A minibinder against a UspA domain-containing protein

The starting design is a 71-residue minibinder that lays one strand alongside a strand of its target, a UspA domain-containing protein from Betaproteobacteria. All structures and binding effects described here are computed rather than measured.

Starting design: SRRVRIRHGDVSVEVPVADVEPLGALDDRIAVVRDGRPYLVSPDGRLREISPAEAARFPGLLIFEPVPPPN

Target: MYRKILVAYNGTPESRSALYSCIQLAPGADVEVHLLGVINLATYLMAGEFVAESAIRAEKTLLEQELIKGHKLLSDAGIKAIDHFESGEPVNVISDLVSKLAIDLVIVGHSRKKPMATRWWRGSVDTLLVEKVPCSVLVATDPCPP

The two are predicted to dock like this:
Amino acid sequence: MYRKILVAYNGTPESRSALYSCIQLAPGADVEVHLLGVINLATYLMAGEFVAESAIRAEKTLLEQELIKGHKLLSDAGIKAIDHFESGEPVNVISDLVSKLAIDLVIVGHSRKKPMATRWWRGSVDTLLVEKVPCSVLVATDPCPP
Amino acid sequence: SRRVRIRHGDVSVEVPVADVEPLGALDDRIAVVRDGRPYLVSPDGRLREISPAEAARFPGLLIFEPVPPPN
Repeated sequence: MYRKILVAYNGTPESRSALYSCIQLAPGADVEVHLLGVINLATYLMAGEFVAESAIRAEKTLLEQELIKGHKLLSDAGIKAIDHFESGEPVNVISDLVSKLAIDLVIVGHSRKKPMATRWWRGSVDTLLVEKVPCSVLVATDPCPP
Repeated sequence: SRRVRIRHGDVSVEVPVADVEPLGALDDRIAVVRDGRPYLVSPDGRLREISPAEAARFPGLLIFEPVPPPN
């Protein structure tokens, strides 16, 4: 069974599905659970605009608030998580932490609300992770909420 | 090339990692995307193309497990 789990969370519905998947696994007290928030700098570079410090700070504050909520949700389910807050490209950030922490399971969300055409195209974070990391990847496509 | 094991419940299949992207699962059926098109994966790893309407009905979770190299 998994001993070191990394859950990627940013408050989106698909990332919340990742949290619920971790809870459904019901990891025992001896399982190390890591909760990761990533600020994706690519969002600021894709438009070719100069990045305003205030915009980055605002996003950081929002993500920190979401991590607090996610941590609380796990704690209420009996899971004590170790929080991580990183900036960078999500696949690279996750891959680096998998190596550094010897993670044996990564849990990520997959949006089911994308149009069917975009759902069939390559390059999503979950697809890239499956190819890049040497551990198991759980893709949370439909956690049935209670 | 590299292979991956895709698991849903009691069902698993082994496929080349470069050939498939995650889509979902329903009951004992695993669905993937290859070359932008949705497929069901049979227990022996064969792919059968399905319609977009069928593909939308696969809500289940997939676990992608590494396969050790043969030695």

Binder L62 and F64 pair with target V139 and V137 through backbone hydrogen bonds. Around this seam, binder L61 rests on target A140, I63 on L138, F64 on V130 and V139, and P66 on P134 through S136. From another binder strand, P22 meets target V139 and E21 forms a salt bridge with target R122, while binder V33, P38 and P52 lie against target W120. Each step is compared with the baseline, the best design so far, and only improvements are carried forward.

The first step is P22V — predicted call: much worse. Proline sits against target V139, whereas the valine variant has no reliable placement on the target. Both side chains are small and nonpolar, so the ring's shape or its restraint on the backbone probably matters.

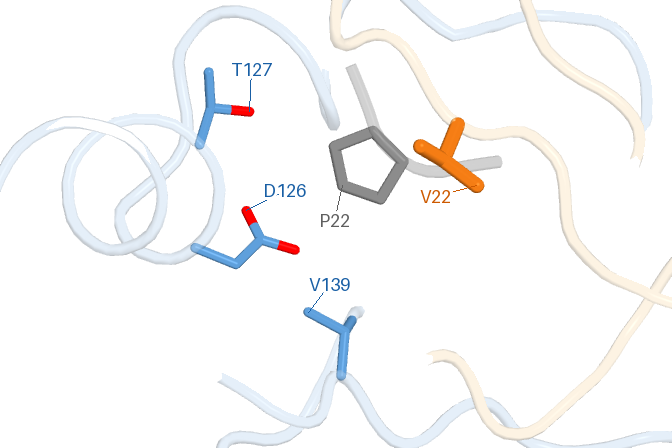
Binder P22V, with the old side chain in gray, the new one in orange, and target D126, T127 and V139 in blue. These views use one predicted model apiece and draw its polar contacts as dashes; a bond that most other predictions lack is treated as absent in the text.

If E65Y is tested, it should come out far behind the baseline. The glutamate only grazes target Y2 and S136, yet with tyrosine the binder's position becomes uncertain. Such light contacts do not explain so large a loss.

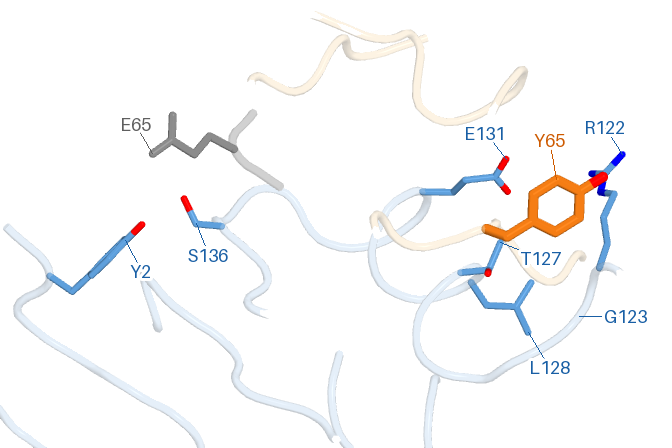
Binder E65Y, overlaid on the earlier design's pose, with target residues including Y2, E131 and S136.

With G60N, predicted binding comes out much weaker than for the baseline. This loop glycine has no consistent target contact, but the variant lacks a well-defined bound arrangement. The loop may need a backbone bend that glycine adopts most easily.

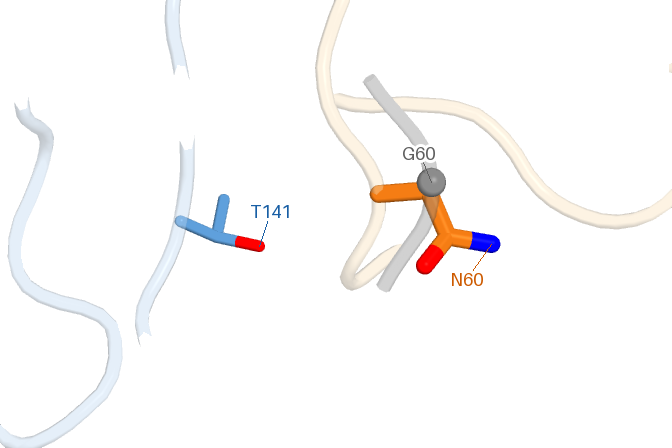
Binder G60N with target T141.

Grafting F64G onto the baseline is expected to loosen its grip on the target. The ring that covers target V130 and V139 is gone, and no dependable docking remains. Losing that nonpolar contact is the likely cause.

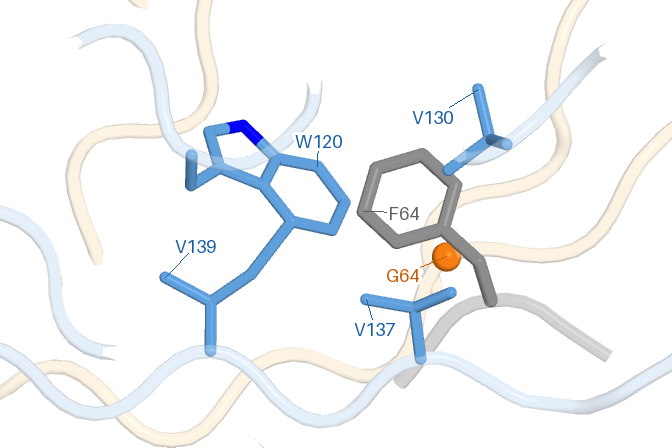
Binder F64G with target W120, V130, V137 and V139.

E21K — predicted call: about the same. Lysine gives up the salt bridge to target R122, keeps contact with T127 and reaches W120, while binder P22 picks up target D126. The salt bridge appears dispensable, or the new contacts offset its loss. The baseline keeps E21.

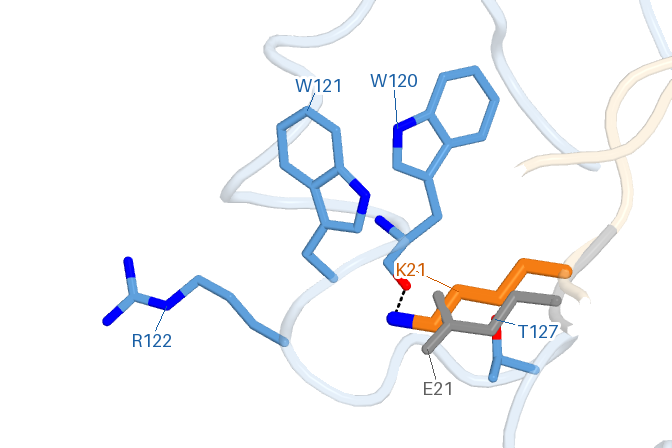
Binder E21K with target W120, W121, R122 and T127.

If F64Q is tested, it should finish well behind the baseline. A polar amide replaces the ring lying on target V130 and V139, and the complex is no longer clearly defined. Valine side chains offer an amide no hydrogen bonds, which may make it costly to bury here.

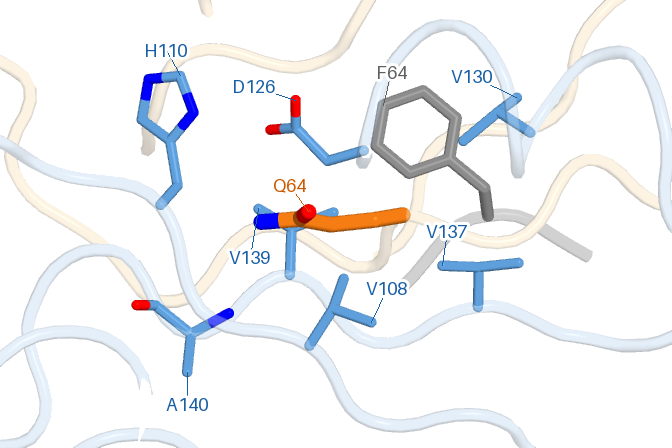
Binder F64Q, overlaid on the earlier design's pose, with target residues including V130, V137 and V139.

With F58I, modelled binding comes out weaker than for the baseline. The loop phenylalanine makes no lasting contact with the target, but isoleucine leaves the binding geometry in doubt. The contacts give no reason, although the ring might support the binder's own fold.

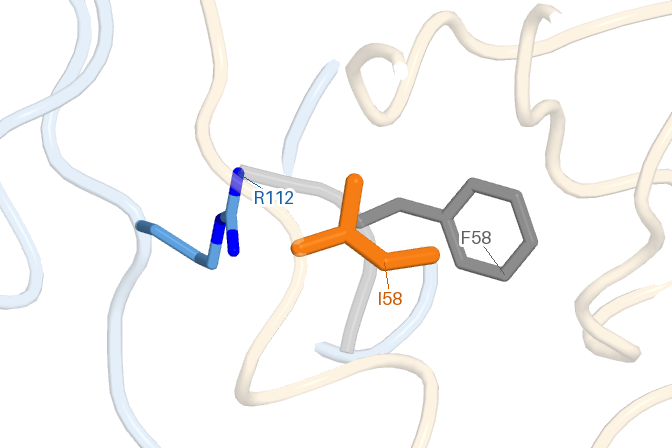
Binder F58I with target R112.

Grafting L61N onto the baseline greatly improves its predicted grip. Leucine simply rests on target A140. Asparagine keeps that contact, adds target L138, and hydrogen bonds to target S21 and the backbone of T141. A short amide seems to suit this spot because it can engage polar groups that leucine cannot. N61 joins the baseline.

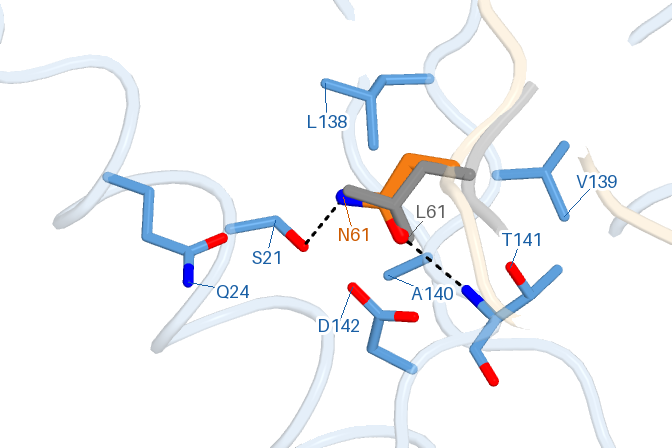
Binder L61N with target residues including S21, L138, A140 and T141.

F64V — predicted call: worse. Valine preserves the backbone bond to target V137 and the contact with V130, but trades V139 for W121. Binder E21 regains a salt bridge to target R122, while binder P59 and G60 lose backbone bonds to target D142 and T141. Nonpolar character alone appears insufficient without the ring's reach.

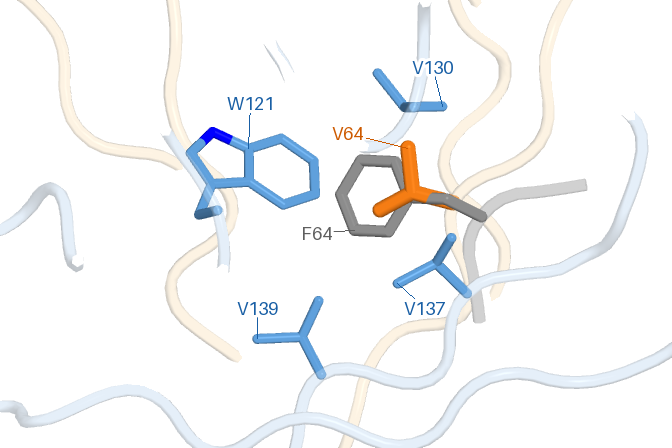
Binder F64V with target W121, V130, V137 and V139.

If E21L is tested, it should trail the baseline by a wide margin. Leucine touches target T127, as glutamate does, and adds W121, so the contacts leave the drop unexplained. Since lysine was tolerated on the earlier baseline, the position may prefer a long, charged side chain of either sign.

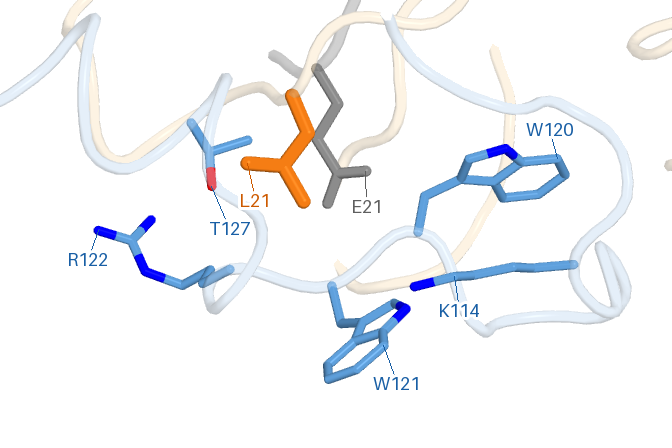
Binder E21L with target residues including W121, R122 and T127.

With L62F, computed binding comes out far weaker than for the baseline. The backbone bond to target V139 survives, and the ring now leans on that residue. However, binder E21 loses target T127, P22 loses target V139, and P59 loses its backbone bond to target D142. The ring may win its contact by crowding binder P22 aside.

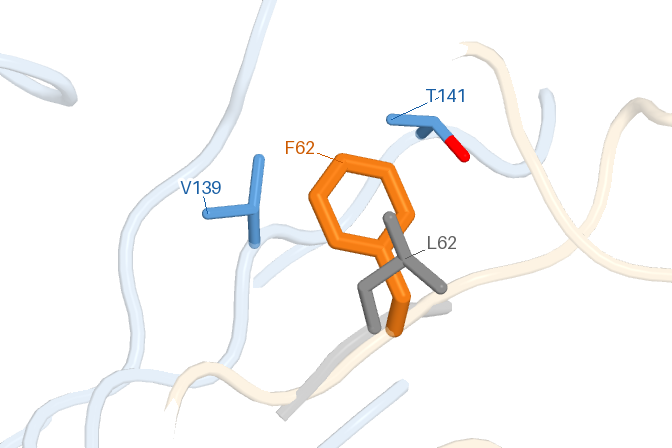
Binder L62F with target V139 and T141.

Grafting L62M onto the baseline is predicted to loosen its hold. Methionine makes the same backbone bond to target V139 as leucine, so no contact change accounts for the result. Leucine's branched, less flexible shape may steady the strand better.

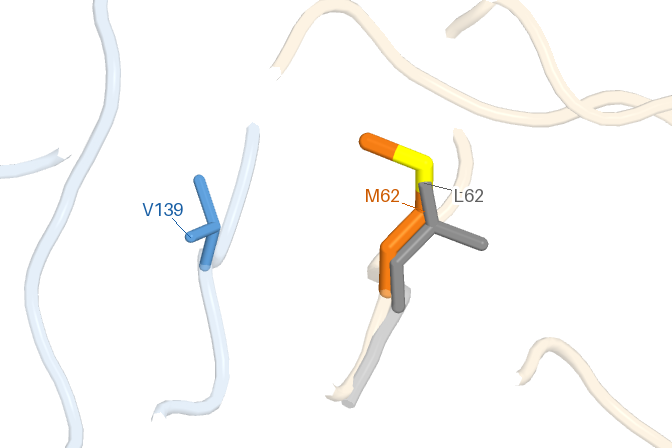
Binder L62M with target V139.

R2L — predicted call: no real difference. Arginine hydrogen bonds to the backbone of target V130 and E131, whereas leucine only brushes E131. Binder E21 and P59 also lose contacts, but binder V4 gains target V130 and P22 gains target H110 and W121. The gains may balance the losses, and R2 stays.

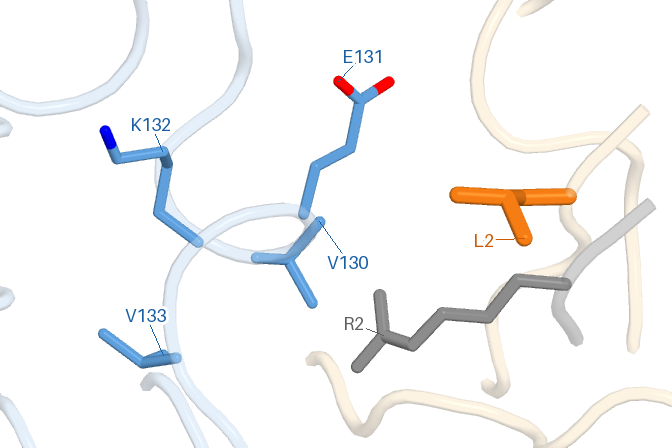
Binder R2L with target V130, E131, K132 and V133.

If G60L is tested, it should fall far short of the baseline. The glycine backbone now hydrogen bonds to target T141, and with leucine the binder cannot be placed with any certainty. Polar and nonpolar replacements both fare badly here, suggesting that the loop needs glycine's freedom or small size.

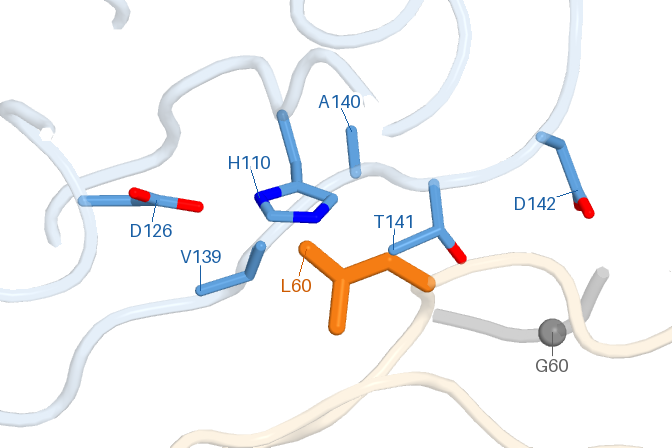
Binder G60L, overlaid on the earlier design's pose, with target residues including H110, V139 and T141.

With P59H, predicted binding comes out stronger than for the baseline. Histidine retains the backbone bonds to target T141 and D142 and also lies against P143, while the backbone of binder A55 gains a bond to target R112. A flat ring against proline is a favorable pairing that plausibly extends the interface. H59 is carried forward alongside N61.

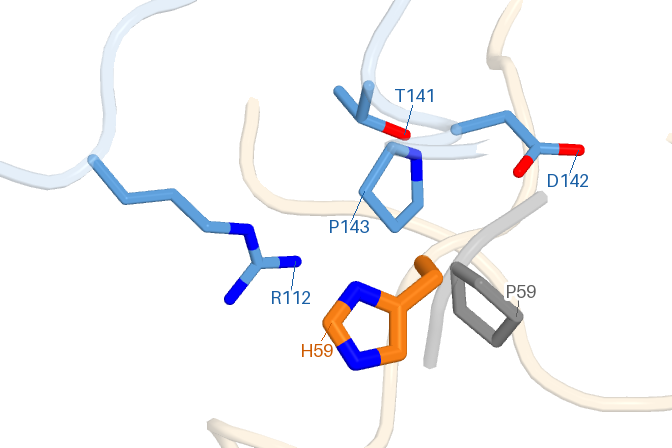
Binder P59H with target R112, T141, D142 and P143.

Grafting A25P onto the baseline weakens its modelled grip. Neither residue keeps in contact with the target. Although binder P22 gains target H110, both E21 and P22 lose target T127, and binder H59 loses its bond to target T141. Proline lacks a backbone NH and may distort the strand it shares with binder E21 and P22.

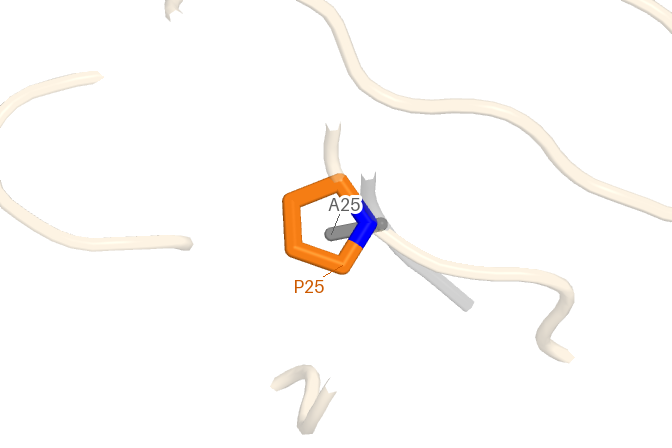
Binder A25P, with no target residue near enough to show.

P22Q — predicted call: much worse. Proline here nestles against target D126, T127 and V139. Glutamine instead touches target V139 and T141 and hydrogen bonds to the V139 backbone. Binder R2 gains a bond to target V133, but binder A55 and H59 lose theirs to target R112 and T141. As with valine, the result suggests that proline's compact, rigid ring is hard to replace.

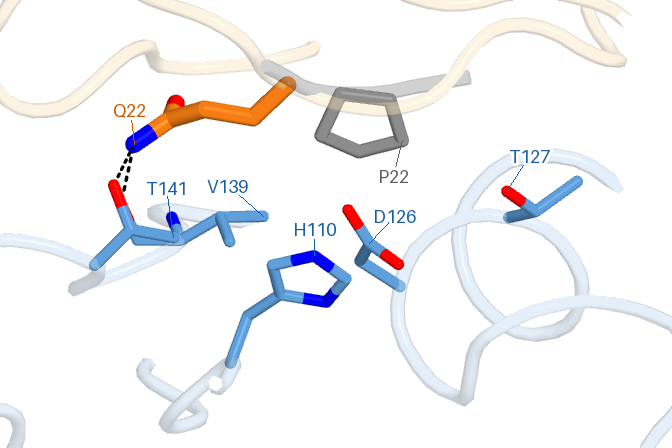
Binder P22Q with target H110, D126, T127, V139 and T141.

If S12V is tested, it should come out behind the baseline. Neither side chain engages the target consistently from this strand, yet binder R7 loses its hydrogen bond to target Y2, and binder E21 and P22 lose target T127 and D126, respectively. The effect looks indirect, and its cause is unclear.

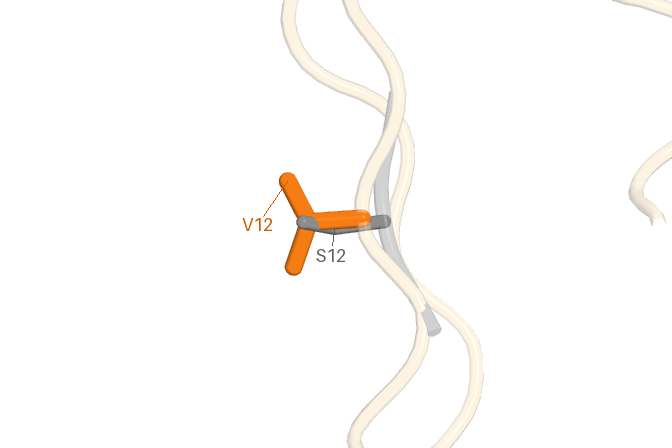
Binder S12V, with no target residue close enough to appear.

The best design overall carries L61N and P59H. It is predicted to bind far better than the starting design, and its interface is modelled with confidence.

Final design: SRRVRIRHGDVSVEVPVADVEPLGALDDRIAVVRDGRPYLVSPDGRLREISPAEAARFHGNLIFEPVPPPN

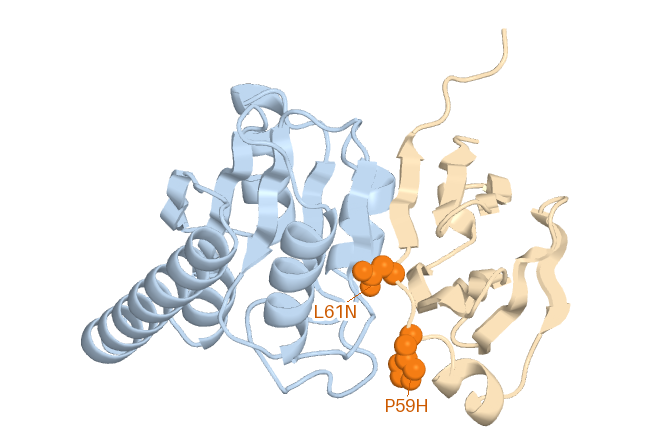
The whole final complex, with the target in pale blue, the binder in pale orange, and the side chains changed by L61N and P59H as orange spheres.

The predictions favor a binder that pairs its backbone at positions 62 and 64 with target V139 and V137 and covers the neighboring nonpolar surface. Phenylalanine does best among the residues tried at binder position 64, spanning target V130 and V139, and leucine does best at 62. In the preceding binder loop, the preference is for histidine at 59 against target P143, glycine at 60, and a short amide at 61 that can hydrogen bond to target S21 and the T141 backbone. Beside target T127, the binder does best with proline at 22 and appears to accept either charge at 21.

The predictions argue against a small or polar residue at binder position 64, phenylalanine or methionine at 62, a side chain at 60, leucine at 21 and proline at 25. They also favor keeping binder S12, F58 and E65, whose replacements fare worse despite little direct side-chain contact with the target. Added contacts look most useful when they leave the existing strand pairing, loop bonds and packing in place.